The target was a Mu phage protein from Shewanella, or possibly a single domain of it. Its binding site lay across strands and loops rich in aromatic side chains, bordered by charged residues on helices.

Target sequence: MDFNAIAKVTQDYEEACDQKSVLVDYLLKLIDRANGNLGIERVKQEAIKIMDCELAFQHRPVFNPQSDDCYCALDVVFTKNKDVDIIINTFYVHKYGFVFIKNADVYENWLTDREMDLLTDATLRDKVLSPIVSALLKHLEN

Starting design, a helical minibinder of 63 residues: SLSIDEIYDLLQQDPEGYMEYIRQAAAEEENPENRERLEESVAAVEAGNNKRALFLAYVALFQ

Here is the predicted structure of the unmutated complex.
């Protein structure tokens, strides 16, 4: 790997982080507009509260050697009592604005007919919030 | 074969060339789910949805 290839993957990650910020901003705006009707509250810059459970958003790089690019992994972190952090879900965000979920052999994503439909309230509810709530409920089963 | 950045540039500059490239990739694709994604990518360009087209190609070619 030459120096130009290293510089490229660094730039890919920075651009992916910009797209991740767009996703999080739209999600938090949806929660703010709902004004408690979804049972979710915004509590900090990038944190939400559901059923007295605080969830924070954190991010990290992911390198794909098959495509030689980096994307951003957006972790949803359940903070149980100020000192216990558990990653309950992860969304992968690409520099071109794709959002997908990795599981065994399936990538799920947002498919839109138009650019604005990628970040519609319905898509955010169905593809982002619902998986987060489902993952939280699974952790609350104990 | 083209990188995702070269495919992105092709779509922006020459959508007909993009569709021909993706059609050829679909003809060679052995995985039926990925072949369907590539075919849908072409249809998405024809429908004016370049973002969806590019995403489908990315998943099919670089997953």
């Amino acid at each position: 790997m030459d120096f130009n290839a290293i510089a490229k993957v660094t730039q890919d990650y920075e651009e992916a982080c910009d797209q991740k910020s767009v996703l999080v901003d739209y999600l938090l705006k949806l929660i703010d507009r709902a004004n408690g009707n979804l049972g979710i509250e915004r509590v900090k810059q990038e944190a939400i509260k559901i059923m007295d459970c605080e969830l924070a958003f954190q991010h990290r790089p992911v390198f794909n050697p098959q495509s030689d690019d980096c994307y951003c992994a957006l972790d949803v972190v359940f903070t149980k009592n100020k000192d216990v952090d558990i990653i309950i879900n992860t969304f992968y965000v690409h520099k071109y604005g794709f959002v997908f979920i990795k599981n065994a052999d399936v990538y799920e994503n947002w498919l839109t007919d138009r650019e604005m439909d990628l970040l519609t309230d319905a898509t955010l509810r169905d593809k982002v919030l619902s998986p987060i709530v489902s993952a939280l409920l699974k952790h609350l089963e104990n | 074969s083209l990188s995702i950045d070269e495919i992105y540039d092709l779509l922006q500059q020459d959508p007909e060339g993009y569709m021909e490239y993706i059609r050829q990739a679909a003809a060679e694709e052995e995985n039926p789910e990925n072949r369907e994604r590539l075919e849908e990518s072409v249809a998405a360009v024809e429908a004016g949805n370049n973002k969806r087209a590019l995403f489908l190609a990315y998943v099919a070619l670089f997953q």

All structures and effects on binding described here were computed, and none was measured.

In the starting model, the binder's first helix set Ile4 and Tyr8 against target Tyr96, while binder Asp5 hydrogen-bonded to that tyrosine and formed salt bridges with target Lys8 and Lys95. The fourth helix gathered Leu54, Phe55 and Tyr58 around target Phe98, and binder Phe62 and Gln63 reached target Ser67 and Tyr107, respectively. Each trial made substitutions in the binder and was compared with the parent sequence, meaning the best design up to that point.

Trial 1 combined Tyr8Ile with Phe55Leu and gave a predicted loss. Binder Ile8 still lay against target Tyr96, and Leu55 met target Phe100 as well as Phe98, but binder Leu54 lost contact with Tyr96. The smaller aliphatic side chains may have covered this aromatic surface less well than rings did, though their effects were not separated. The parent sequence was kept, as after every loss.

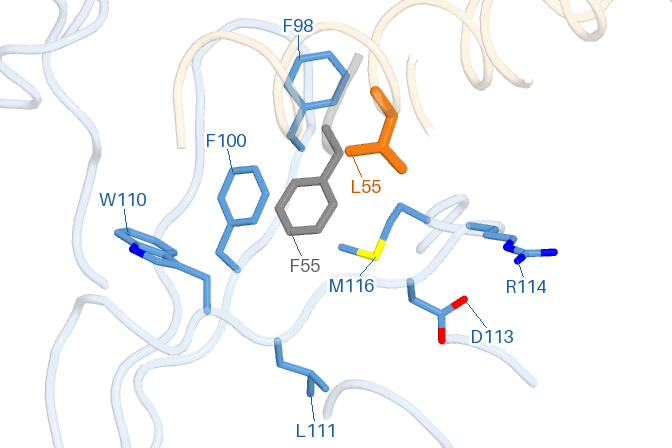
Phe55Leu near target Phe98 and Phe100, with the old side chain in gray, the new one in orange and target residues in blue. In every panel, a dashed line is a polar contact in that particular model; the text goes by what most predictions agree on, which may be fewer bonds.

In trial 2, Leu54Gly and Tyr58Leu brought a large predicted loss. Binder Leu54 had rested on target Tyr96 and Phe98, while Tyr58 had hydrogen-bonded to target Asp69 and leaned against His94 and Phe98. The variant could not be placed reliably. Removing both nonpolar surface and a hydroxyl was a plausible cause, and glycine may also have loosened the helix.

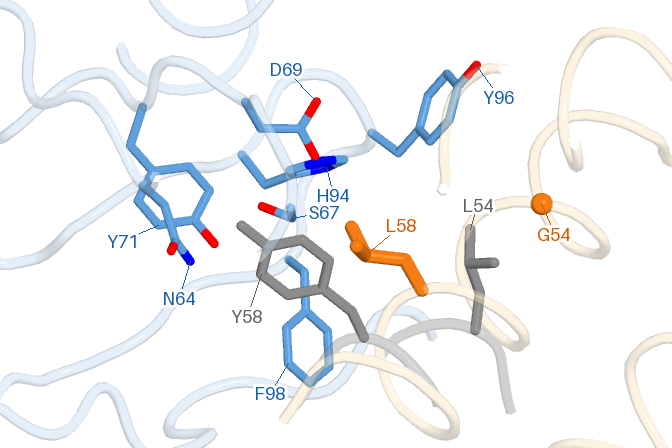
Tyr58Leu and Leu54Gly with target Asp69, His94, Tyr96 and Phe98.

Trial 3 paired Asn49Arg with Val59Ile for a predicted gain. Neither original residue had held a steady contact. Arg49, in a binder loop, only grazed target Asp113 and Arg114, whereas Ile59 settled against target Tyr107, and binder Phe62 picked up target Gln66. Isoleucine's extra carbon may have closed a small gap, but the credit could not be assigned. Both substitutions entered the parent sequence.

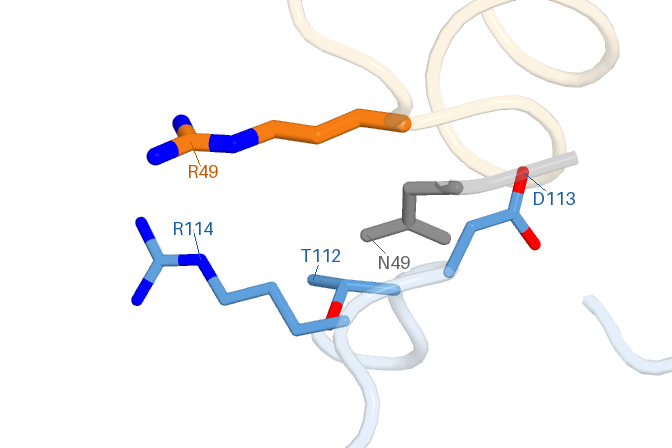
Asn49Arg beside target Thr112, Asp113 and Arg114.

Gly48Asp and Phe55Trp, in trial 4, produced a large predicted loss. Binder Gly48 had sat in a loop with no lasting target contact, while Phe55 had nestled among target Phe98, Phe100, Tyr107 and Asn109. No dependable binding mode emerged. Tryptophan may have been too bulky for that space, or the loop may have needed glycine's flexibility.

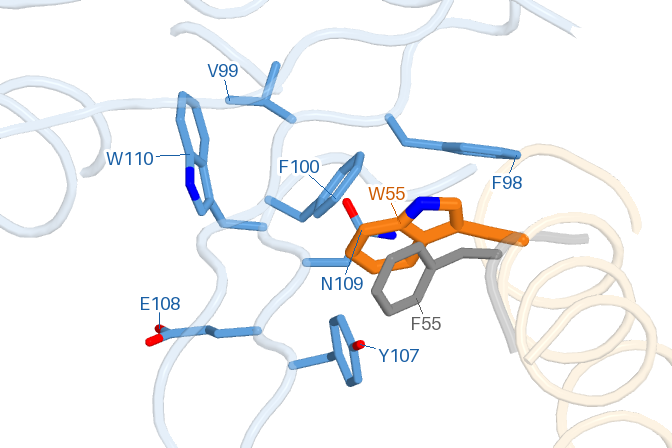
Phe55Trp laid onto the earlier design's pose, with target Phe98, Phe100, Tyr107 and Asn109.

Trial 5 introduced Arg37Val and Arg52Tyr, leaving predicted binding essentially unchanged. Position 37, in the binder's third helix, gave up a faint contact with target Tyr107, and Tyr52 lay more fully against target Asn109 than arginine had. Either these changes mattered little or they cancelled, and neither was carried forward.

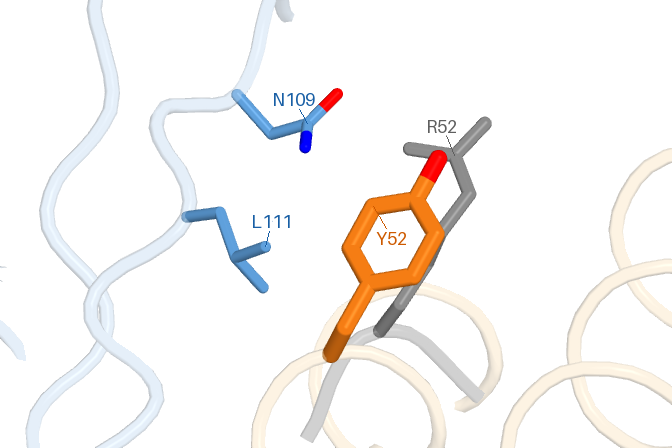
Arg52Tyr next to target Asn109 and Leu111.

With Asp5Gln and Phe62Thr, trial 6 showed a large predicted loss. Binder Asp5 had paired with target Lys8 and Lys95, and Phe62 had covered target Gln66 and Ser67 while making a backbone hydrogen bond to Asn64. The variant's placement was uncertain, but neutral glutamine cannot form salt bridges and threonine offers much less surface, so either could have contributed.

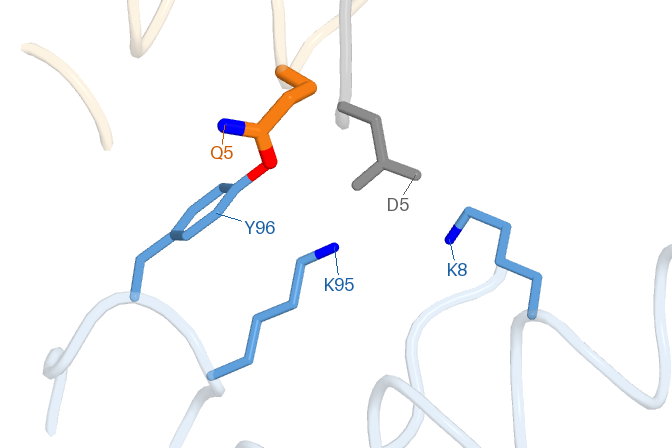
Asp5Gln with target Lys8, Lys95 and Tyr96.

Trial 7 tested Ile4Asn and Phe55Tyr, and the predicted loss was large. Binder position 4 remained in only light contact. Tyr55 kept target Phe98, Phe100 and Asn109 and added a hydrogen bond to the Asn109 backbone, but both it and binder Ile59 lost target Tyr107. Accommodating the hydroxyl may have disturbed the fit, although asparagine could also have weakened the first helix.

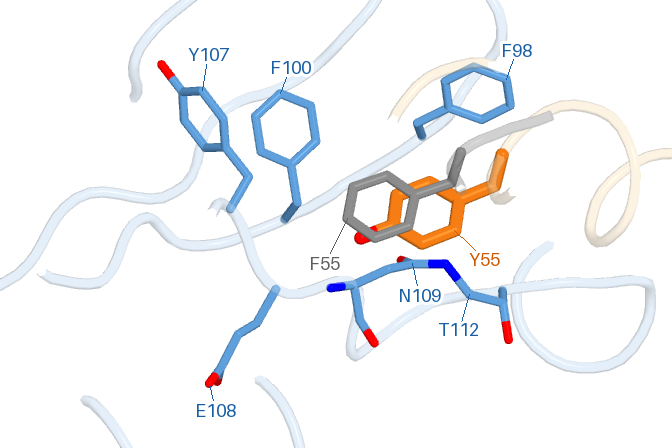
Phe55Tyr among target Phe98, Phe100, Tyr107 and Asn109.

Arg52Leu, the sole substitution in trial 8, yielded a predicted gain and joined the parent sequence. Binder Arg52 had brushed target Asn109, and leucine made no steady contact, so the contacts did not explain the improvement.

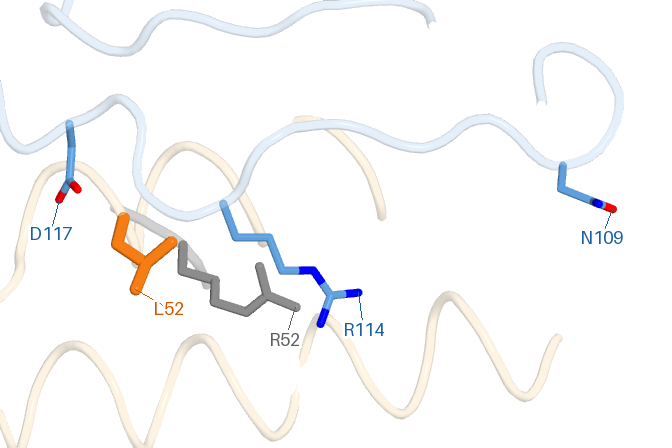
Arg52Leu with target Asn109, Arg114 and Asp117.

In trial 9, Ile4Tyr and Asp5Asn led to a large predicted loss. Binder Ile4 had skimmed target Ser67, Asp69 and Tyr96, and Asp5 had engaged target Lys8 and Lys95. The variant had no trustworthy pose. Asparagine keeps roughly the shape of aspartate without its charge, which again suggested a role for the salt bridges, though crowding by Tyr4 was also possible.

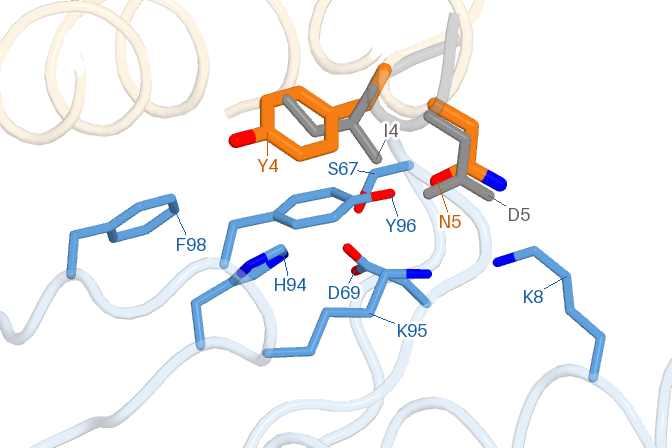
Asp5Asn and Ile4Tyr laid onto the earlier design's pose, with target Lys8, Ser67, Asp69, Lys95 and Tyr96.

Trial 10 combined Tyr8His with Arg49Glu and gave a large predicted gain. Binder His8 stayed against target Tyr96, and position 49 traded glancing contacts with target Arg114 and Glu115 for one with Asp113. Nearby, binder Asn50 and Lys51 gained backbone hydrogen bonds to Asp113. Replacing a positive charge near target Arg114 may have let the start of the fourth helix approach Asp113, whose carboxylate would suit the free amide groups there. Both substitutions were carried forward.

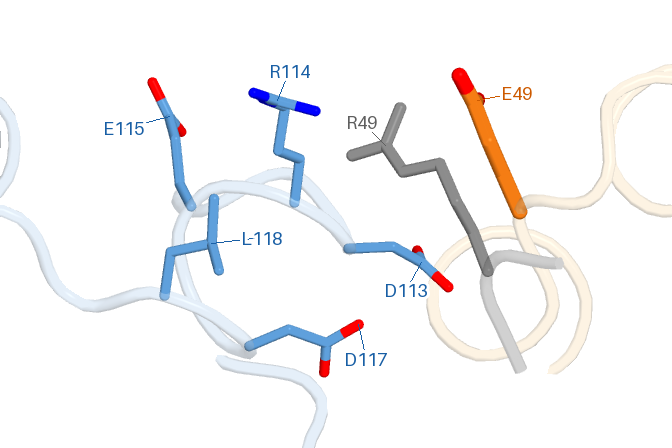
Arg49Glu near target Asp113, Arg114 and Glu115.

Ile4Val and Glu49Arg made up trial 11, which ended in a large predicted loss. Binder Val4 sat more firmly on target Ser67 and Tyr96 than isoleucine had, while binder Tyr58 lost Ser67. Arg49 made only marginal contact with target Thr112 and Asp113. The returning positive charge was a plausible cause, but valine's share was unknown.

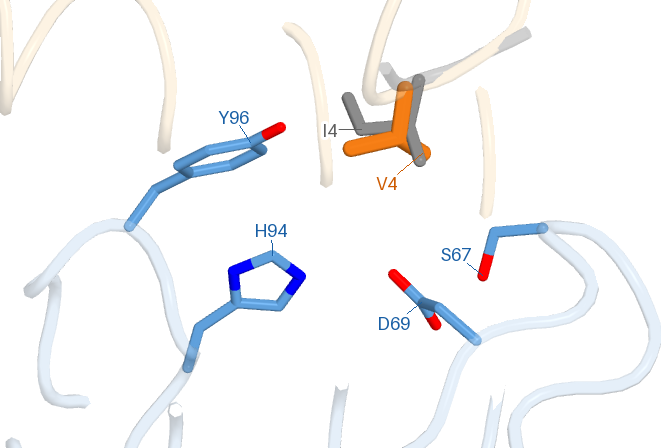
Ile4Val with target Ser67, Asp69, His94 and Tyr96.

For Lys51Asp and Leu52Ala, in trial 12, a large loss was predicted. In the parent sequence, Lys51 had lain against target Gly97 and Asp113 and formed a salt bridge with Asp117, and Leu52 had come to rest on target Asn109. Asp51 instead met target Thr112 and Arg114, Ala52 held no steady contact, and the backbone hydrogen bonds to Asp113 disappeared. An acid probably suited this acidic patch poorly.

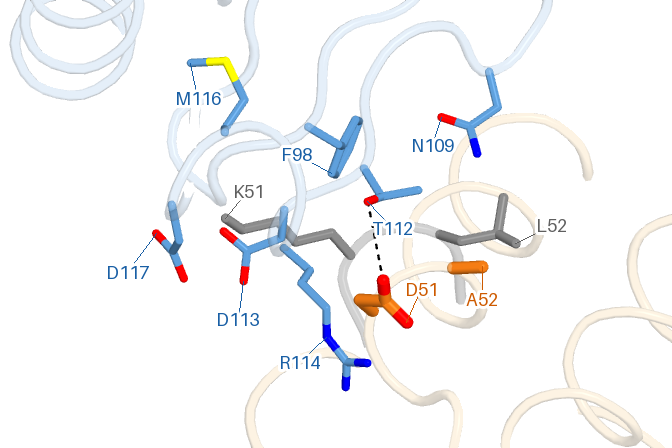
Lys51Asp and Leu52Ala near target Asn109, Thr112, Asp113, Arg114 and Asp117.

Trial 13 brought together Lys51Thr and Phe62Gln, at a large predicted loss. Binder Thr51 touched target Phe98 but offered no salt bridge to Asp117. Gln62 hydrogen-bonded to target Asn64 without replacing the ring's contacts with Gln66 and Ser67. The binder shifted and lost its backbone bonds to target Asp113, perhaps because both ends of the fourth helix had lost support.

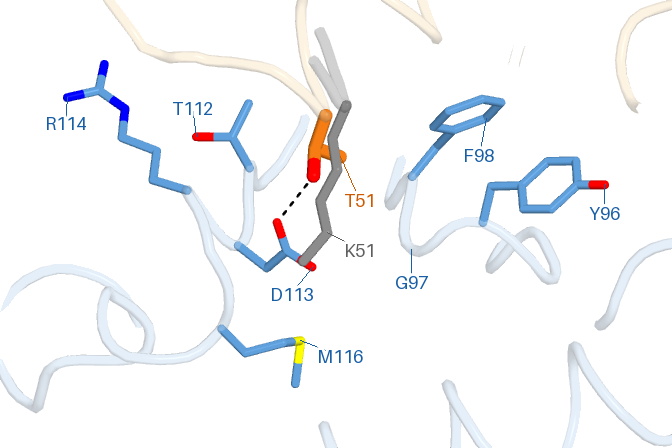
Lys51Thr with target Gly97, Phe98 and Asp113.

In trial 14, Tyr58Arg and Ile59Val caused a large predicted loss. Binder Tyr58 had hydrogen-bonded to target Asn64, Ser67 and Asp69 while fitting against Tyr71, His94 and Phe98, and Ile59 had met target Tyr107. The variant could not be positioned with confidence. Flexible arginine probably could not reproduce the fit of a rigid ring tipped with a hydroxyl, and valine had lacked the Tyr107 contact in the starting design.

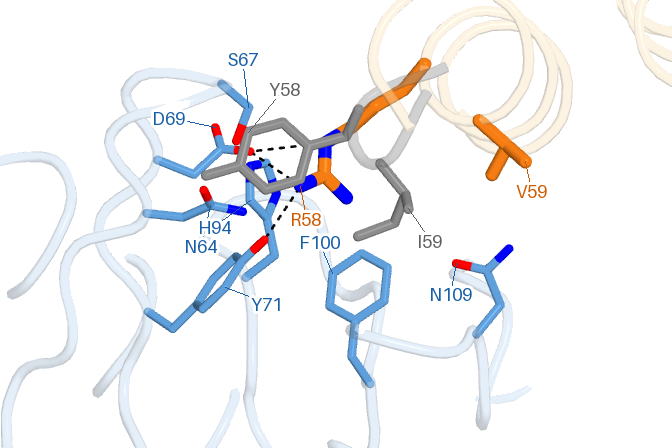
Tyr58Arg and Ile59Val with target Asn64, Ser67, Asp69, Tyr71 and His94.

Trial 15 made His8Tyr alone, with no appreciable predicted change, and the parent sequence kept histidine. Either ring rested against target Tyr96. Because this reversal undid one half of trial 10 at little cost, it pointed to Arg49Glu as the main source of that gain.

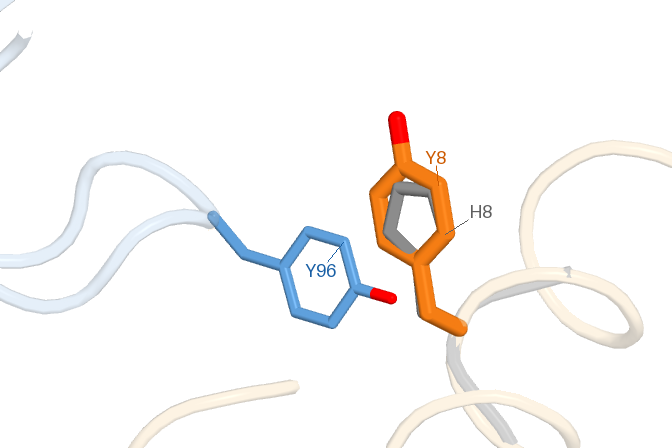
His8Tyr beside target Tyr96.

His8Ala and Lys51Glu gave trial 16 a large predicted loss. Binder Ala8 still reached target Tyr96, but Glu51 put a negative charge close to target Asp113 and Asp117, where lysine had made a salt bridge. Binder Asn50 and Leu52 also lost their backbone bonds to Asp113. Repulsion was a likely contributor, consistent with the other replacements of Lys51, although none was tested alone.

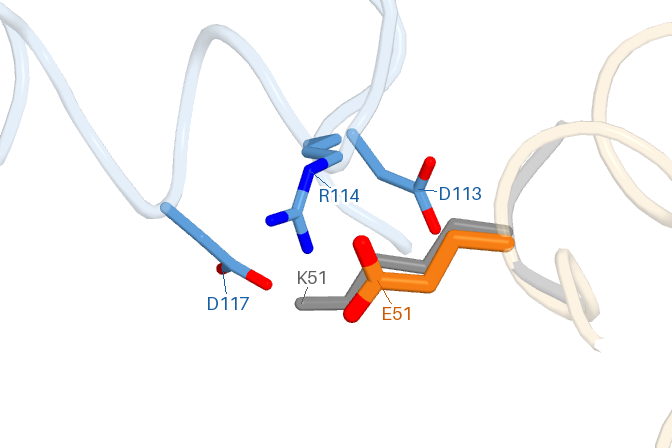
Lys51Glu near target Asp113, Arg114 and Asp117, with the old binder laid onto the new pose.

Trial 17 paired Phe55Ile with Phe62Arg, and the result was a large predicted loss. Binder Ile55 retained target Phe98 and Phe100 but no longer reached Tyr107, Glu108 or Asn109, and Arg62 merely grazed target Ser67. The binder moved, and its Asn50 and Lys51 lost their backbone bonds to target Asp113. The broad phenyl rings may have helped hold the helix in position.

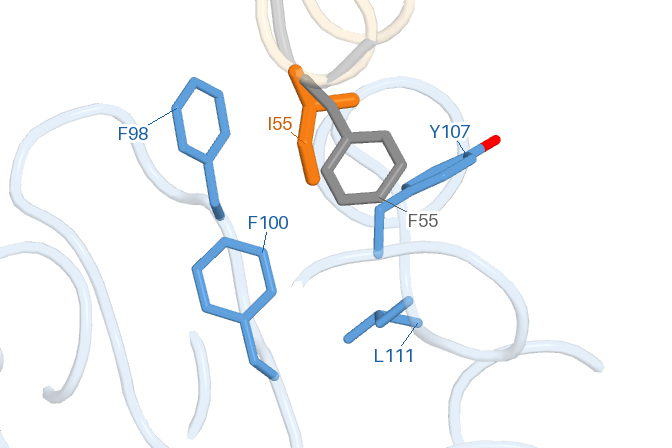
Phe55Ile with target Phe98, Phe100 and Tyr107, with the old binder laid onto the new pose.

In trial 18, Asp5Phe and Phe62Ile resulted in a large predicted loss. No reliable complex was obtained, so the new contacts were unknown. Phenylalanine could not replace the salt bridges to target Lys8 and Lys95, and branched isoleucine may have fitted target Gln66 and Ser67 less well than a flat ring.

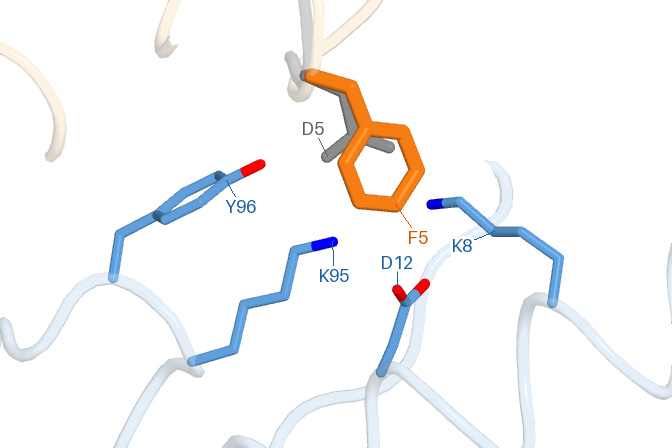
Asp5Phe laid onto the earlier design's pose, with target Lys8, Asp12, Lys95 and Tyr96.

Trial 19 introduced His8Lys and Glu49Arg, for a large predicted loss. The binder's new lysine maintained contact with target Tyr96, while Arg49 lacked even glutamate's light touch on target Asp113. Binder Asn50 lost its backbone bond to Asp113, and Leu52 parted from target Asn109. This fitted the idea that arginine at position 49 hindered seating of the adjoining helix, though the lysine may have contributed.

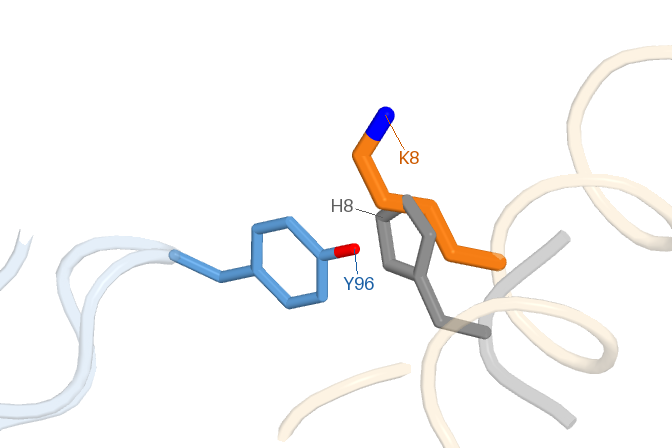
His8Lys beside target Tyr96.

The best design was the one from trial 10. It differed from the start by Tyr8His, Asn49Glu, Arg52Leu and Val59Ile, and showed a large predicted gain over it, with a confidently modelled interface.

Final sequence: SLSIDEIHDLLQQDPEGYMEYIRQAAAEEENPENRERLEESVAAVEAGENKLALFLAYIALFQ

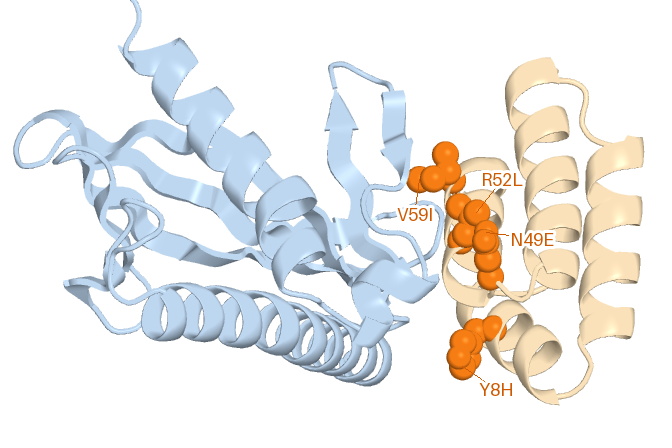
The whole final complex, with the target in pale blue, the binder in pale orange and side chains that differ from the start as orange spheres.

The predictions favored a binder whose fourth helix carried most of the interface through aromatic side chains: Phe55 against target Phe98, Phe100 and Tyr107, Tyr58 bonded to target Asn64, Ser67 and Asp69, and Phe62 over target Gln66 and Ser67. Nonpolar Leu52 and Ile59 accompanied them on the binder. They also favored complementary charges, with binder Asp5 facing target Lys8 and Lys95 and binder Lys51 facing target Asp117. Glutamate was preferred to arginine at binder position 49, alongside backbone hydrogen bonds from positions 50 to 52 to target Asp113, while histidine and tyrosine served about equally at binder position 8. Most substitutions came in pairs, so individual preferences remained inferences, but the predictions argued against removing the charge of binder Asp5 or Lys51, restoring Arg49, changing the size or polarity of Phe55, or giving up the rings of Tyr58 and Phe62.